A helical surface that mixes greasy side chains with charged and polar ones poses an awkward problem: a binder has to cover the hydrocarbon without burying charges that have no partner. The site here, on an Hpt domain-containing protein from an uncultured Sulfitobacter sp., was of that kind, and the binder was a 125-residue nanobody. All structures and binding outcomes below were computed, not measured.

The target sequence was: MKEPLEAAPEQSAVKAFSRMAPATVAEMLTIFPEEKLVDLVRKYVTDTSERLAKITEAGAAHDAKTIGEQAHSIKGSSLVLGFTDMAELARALEHRAREGQPCDDIISQIRSELADLVTCL

The starting nanobody was: QVQLVESGGGSVQAGGSLRLSCVASGDISSFFLVGWFRQAPGKEREGVAALIPAKGKTYYADSVKGRFTVSLDNAKNTVYLQMNSLKPEDTALYYCAAEYEASFRPLNPEEYKYWGQGTQVTVSA

Predicted structure:
Amino acid sequence: MKEPLEAAPEQSAVKAFSRMAPATVAEMLTIFPEEKLVDLVRKYVTDTSERLAKITEAGAAHDAKTIGEQAHSIKGSSLVLGFTDMAELARALEHRAREGQPCDDIISQIRSELADLVTCL
Amino acid sequence: QVQLVESGGGSVQAGGSLRLSCVASGDISSFFLVGWFRQAPGKEREGVAALIPAKGKTYYADSVKGRFTVSLDNAKNTVYLQMNSLKPEDTALYYCAAEYEASFRPLNPEEYKYWGQGTQVTVSA
């Protein structure tokens, strides 16, 4: 072939999947069209950022219980979609909140992971 | 309560430059999105430029690409809009806006919860 095809927007969506566990991506794509999985990831990003906003507000109010509950929910949704790095961050956040430990660096890491996903989508 | 305060507006002739500033009362790095919007008389508010603070990713309306630059100074809790090669069509009330939640439409004003009161930019022919 003499001319390569130009990259399509579809390739940026494939980049977002590289942040998911490969087995999870493979399984999901046997069930859903690629476009549908992209929609699920977009919903995951918006839902997770909503919880992170609540976590930020709870931190200002010294509300460790709310931080722990929101982190637990982030961990669950992350595991479902195979975002294993995010799930580990959420688990660590939940633990630190329960122990009364500082959370700001983990919150910033979660925010950065979300921003990476937005830029891939 | 989050407050956003714009400054730097004014009158300039076509081809000129202005730099707008937006100071946030809280930690600007906690926002997912910060952006600049404008509203000309008789028109709807439209997105001009936006930025994701965590990654420095920027977005621009087609009408301003190559002429406007959005940037962030975390230490000063300030977002800037550098406007070069100004045209009469750029005349508008310019607003700073911010949002904690992620969005895939960073130039859509409906995605933003927090707004400044605006600063006027007037570009003469």

Numbering runs sequentially along each chain, without an antibody scheme. Every replacement was made in the nanobody, on the best design so far, which I call the reference.

Round 1 tried A54V in CDR2, and the bottom line was improved predicted binding. Alanine had only grazed target R111, S112 and A115, whereas valine packed against R111 and S112, probably thanks to its extra methyl groups. Binder Y100 also picked up target A53. This became the reference.

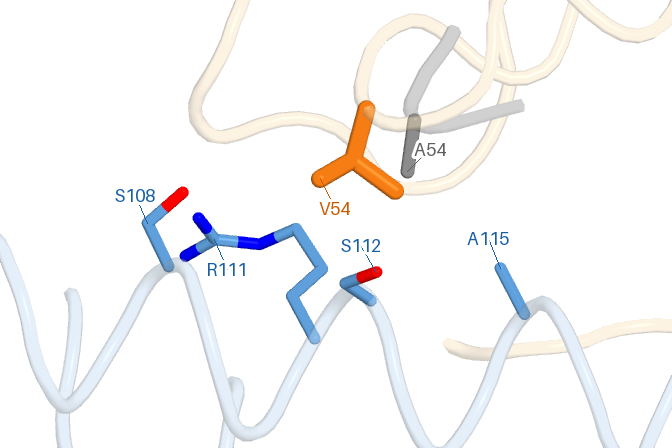
A54V beside target R111, S112 and A115, with the old side chain gray, the new one orange and the target's residues blue. In every panel, a dashed line is a polar contact in that particular model; the discussion ignores those that don't recur across predictions.

Following Y100L and F104Y, both in CDR3, the round 2 complex showed about the same predicted binding. Leucine kept the tyrosine's contacts with target A53 and T56 and added E57. Y104 held target V118 and L121 but gave up R42 and V45, and binder F32 lost target V118. Gains and losses may have cancelled, and the reference stayed.

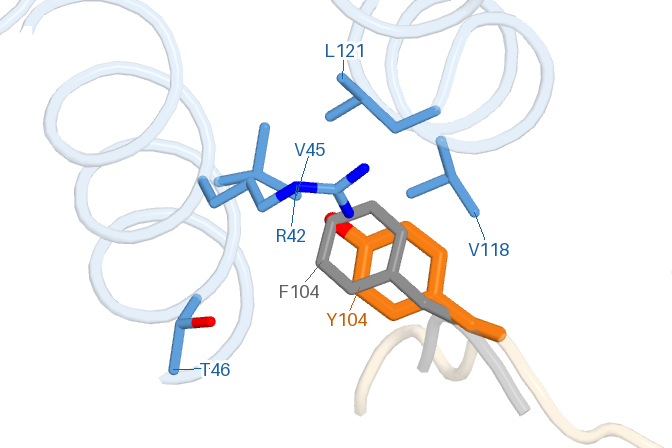
F104Y with target R42, V45, T46, V118 and L121.

Round 3 paired V54I with F104Y, and the predicted consequence was a large loss. No reliable pose emerged, so there were no new contacts to read. Since F104Y had been tolerated alongside Y100L, I suspected the bulkier isoleucine or the combination, but neither was isolated.

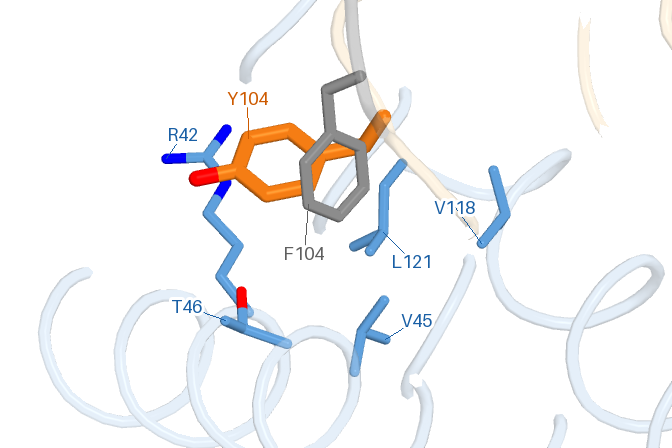
F104Y near target R42, V45, T46, V118 and L121.

In round 4, V54A with F104I was predicted to weaken binding severely, and the model could not place the nanobody with confidence. V54A merely restored the starting residue, which pointed to F104I. A branched aliphatic chain probably could not stand in for the flat ring lying against target R42, V45, V118 and L121.

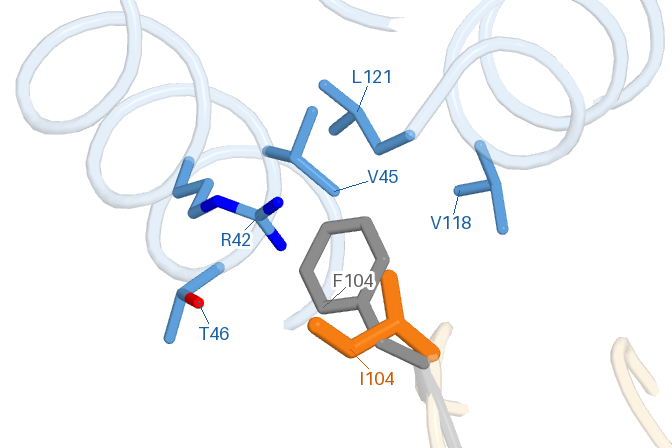
F104I with target R42, V45, T46, V118 and L121.

With A102T in CDR3, in round 5, modelled binding weakened sharply. Threonine kept the alanine's backbone hydrogen bond to target S49, added another hydrogen bond to it, and packed against V45, S49, L114 and V118. These richer contacts did not explain the loss, and the replacement was dropped.

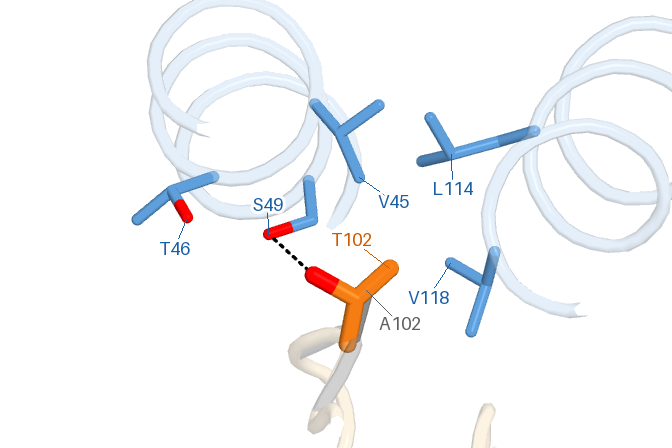
A102T among target V45, T46, S49, L114 and V118.

The round 6 binder, bearing A102W and Y114F in CDR3, was predicted to engage the target more tightly than the reference did. Tryptophan kept the backbone bond to target S49 and covered V45 and V118, a natural hydrophobic match for an indole. Binder F32, K57 and Y100 picked up target L52, T119 and E57 respectively, while F104 gave up V118. Binder position 114 made no stable contact with either side chain, so tryptophan was the likelier cause, though it was not tested alone. Both replacements were carried forward.

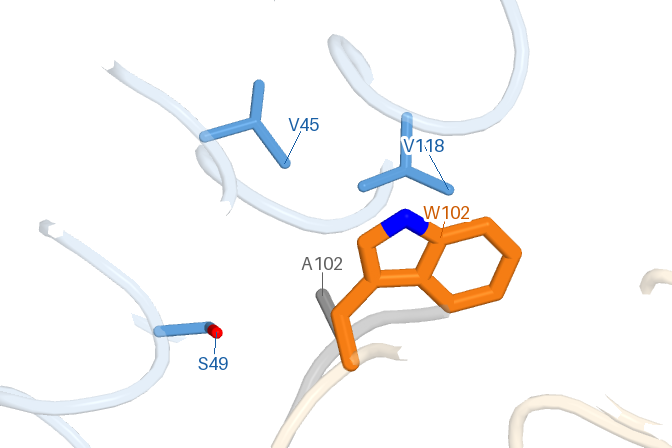
A102W with target V45, S49 and V118.

For I52F in CDR2, in round 7, the bottom line was far poorer predicted binding. Isoleucine had only brushed target A115 and V118, yet phenylalanine left no trustworthy pose. The position may have helped shape the loop in a way a ring could not.

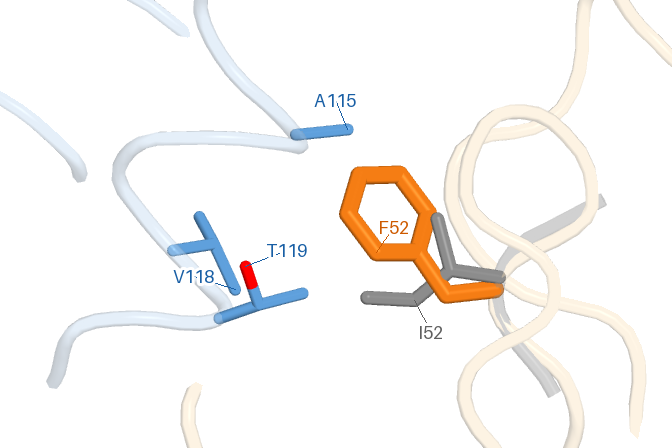
I52F laid onto the earlier design's pose, near target A115, V118 and T119.

Following E101Q in CDR3, the round 8 complex showed improved predicted binding. The glutamate had packed against target E50, putting two negative charges close together. Glutamine, similar in size but neutral, kept that contact and added S49, so relief of repulsion was the likely explanation. This became the reference.

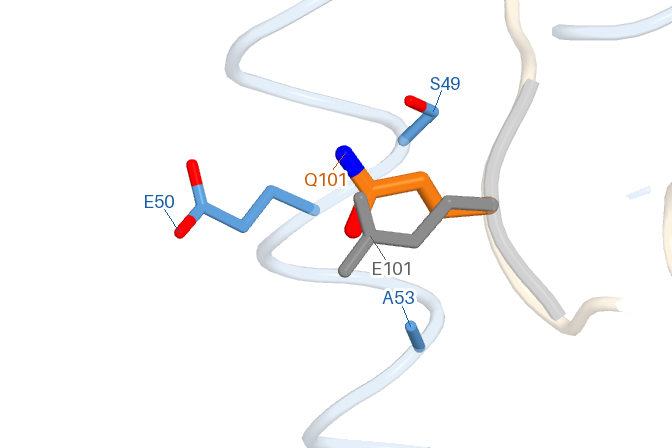
E101Q beside target S49, E50 and A53.

Round 9 combined F32V in CDR1 with F104L, and the computed consequence was a large loss, with no dependable pose. F32 had lain against target L52, R111, L114, A115 and V118, and F104 against R42, V45 and L121. Removing both rings presumably stripped out much of the hydrophobic interface, though the blame could not be divided.

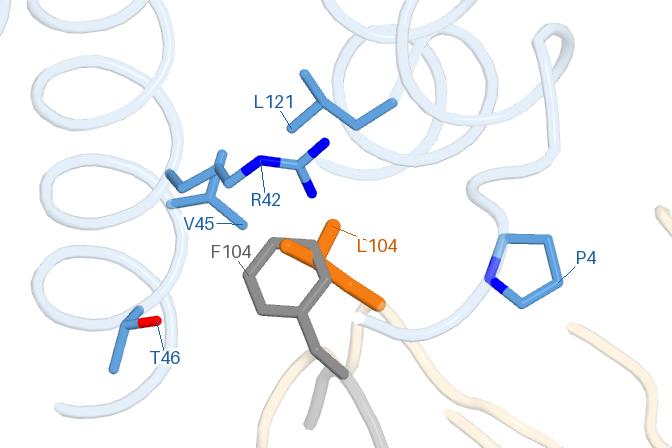
F104L with target P4, R42, V45, T46 and L121.

In round 10, V54A alone was predicted to leave binding essentially unchanged. Valine had been packing on target S112, and alanine just skimmed S112 and A115. The earlier advantage of valine apparently mattered less once CDR3 had changed. The reference kept V54.

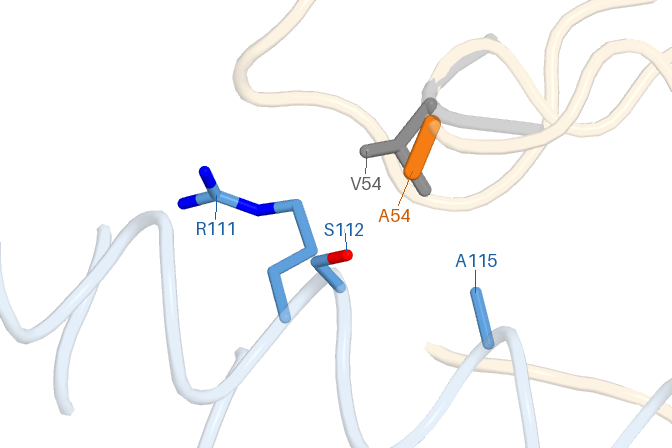
V54A beside target R111, S112 and A115.

With F32T, in round 11, predicted binding fell steeply and no convincing pose remained. A small, partly polar threonine probably could not cover the patch around target L52, L114 and V118 as the ring had.

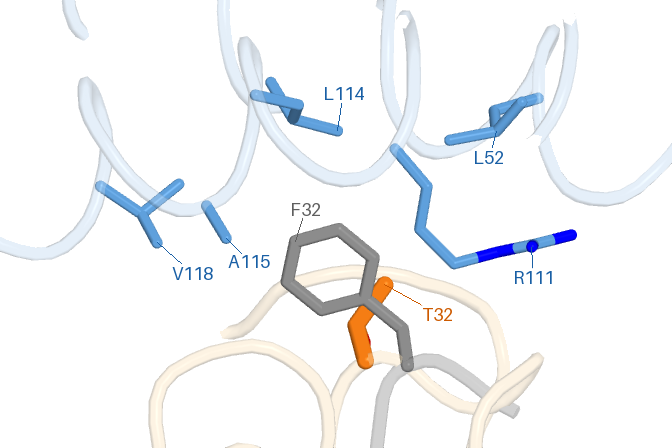
F32T with target L52, R111, L114, A115 and V118.

The round 12 binder, bearing F31G in CDR1, was predicted to hold the target far less tightly than the reference did. F31 had made no lasting target contact, so contacts did not explain why the pose became uncertain. Glycine may have loosened the loop that presented F32.

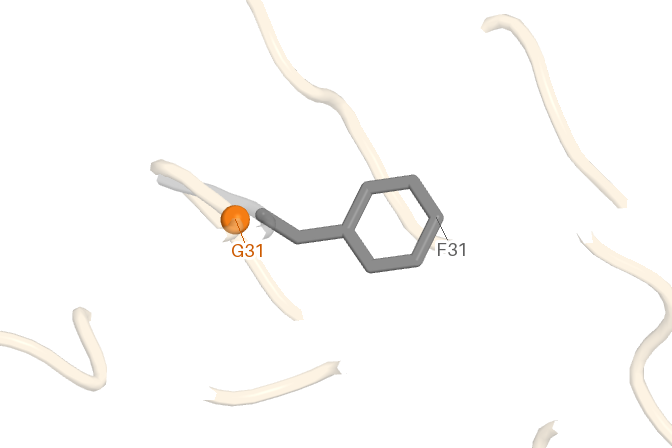
F31G laid onto the earlier design's pose, with no target residue close enough to draw.

The bottom line on S29T, in CDR1 in round 13, was that predicted binding was little affected. Both side chains only grazed target R111, so the extra methyl group seemingly had little to act on. The reference kept serine.

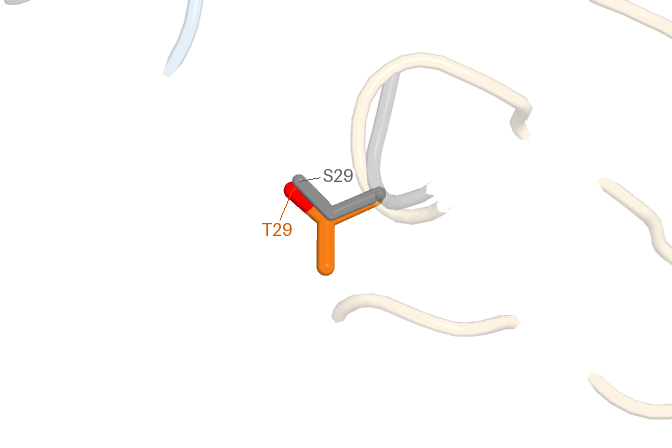
S29T, with no target residue near enough to be shown.

Following I52V and F104L, the round 14 complex showed badly impaired predicted binding. Valine still brushed target A115 and V118 but no longer T119. L104 made no stable contact where the ring had met target R42, V45 and L121, although binder V54 gained target R111 and A115. The lost ring was a plausible cause, but I52V could have contributed.

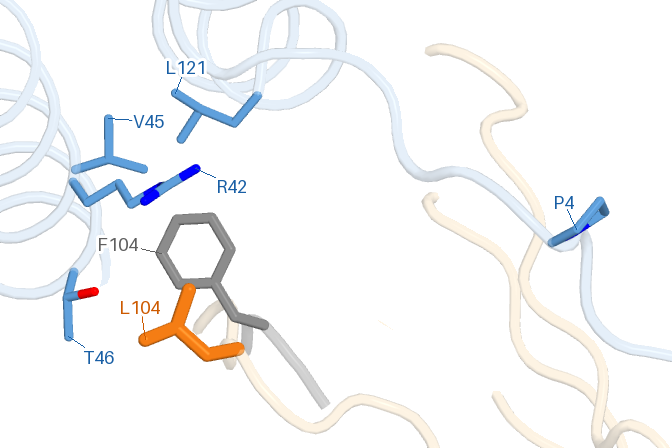
F104L near target P4, R42, V45, T46 and L121.

Round 15 tried I52T, and the predicted consequence was a large loss. The light contacts with target A115, V118 and T119 vanished. Binder K57 lost target T119 and F104 lost V45, while V54 gained R111 and A115. Such scattered shifts suggested that isoleucine helped position the loops, a job that suited neither polar threonine nor bulky phenylalanine.

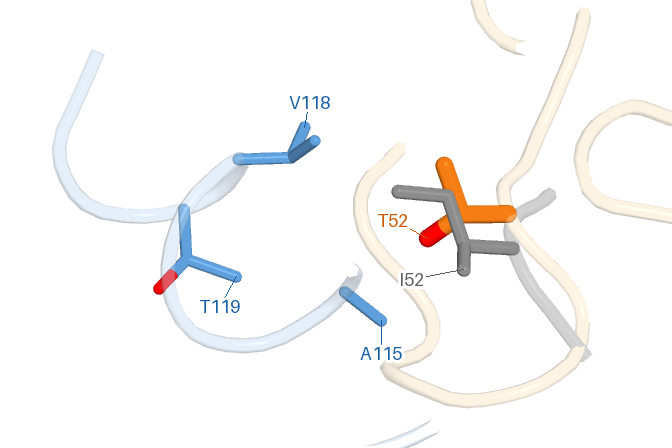
I52T near target A115, V118 and T119.

In round 16, Q101A with W102A was predicted to weaken binding. A101 kept target S49 but lost E50. A102 packed on target L114, without the tryptophan's V45 and V118 contacts or its backbone bond to S49. Binder F32, K55 and K57 lost packing on target L52, D116 and T119 respectively, while V54 gained R111 and F104 regained V118. The small side chains probably covered too little surface, though their effects were not separated.

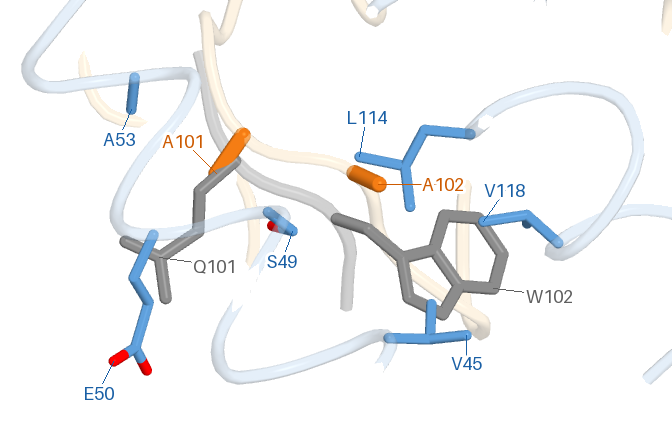
Q101A and W102A with target V45, S49, E50, A53, L114 and V118.

With F32L, in round 17, modelled binding weakened. Leucine only skimmed target S49, L52, R111 and L114, where phenylalanine had packed firmly and reached A115 and V118. Binder V54 picked up target R111. Leucine fared less badly than threonine, but hydrophobicity alone apparently could not replace the ring.

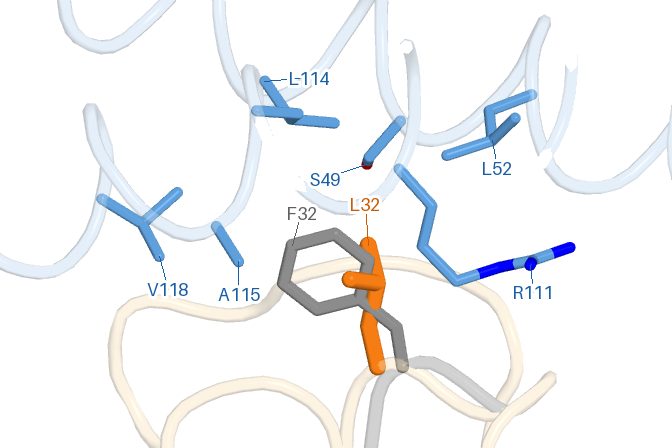
F32L among target S49, L52, R111, L114, A115 and V118.

The best design overall was the round 8 reference, carrying A54V, E101Q, A102W and Y114F. It had a confidently modelled interface and far better predicted binding than the start.

Its sequence was: QVQLVESGGGSVQAGGSLRLSCVASGDISSFFLVGWFRQAPGKEREGVAALIPVKGKTYYADSVKGRFTVSLDNAKNTVYLQMNSLKPEDTALYYCAAEYQWSFRPLNPEEYKFWGQGTQVTVSA

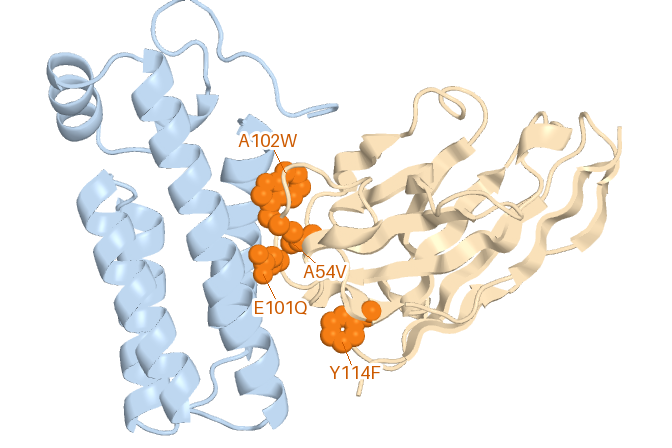
The final complex, with the target pale blue, the binder pale orange and side chains that differ from the start as orange spheres.

The predictions favored an aromatic core on the binder: F32 against target L52, R111, L114, A115 and V118, W102 over V45 and V118 with its backbone bonded to S49, and F104 on R42, V45 and L121. Facing target E50, they preferred neutral glutamine to glutamate at binder 101, and valine or alanine served at binder 54.

Around that core, binder K55 formed a salt bridge with target D116 and a hydrogen bond to S112, K113 paired with E57, and the S30 backbone bonded to R111. Binder K57 packed on target T119, and Y100 on A53, T56 and E57. The two lysine salt bridges were never tested by replacement.

The predictions argued against a like charge beside target E50, threonine at binder 102, and non-aromatic side chains at binder 32 or 104. They also favored leaving binder F31 and I52 alone, however little those residues touched the target.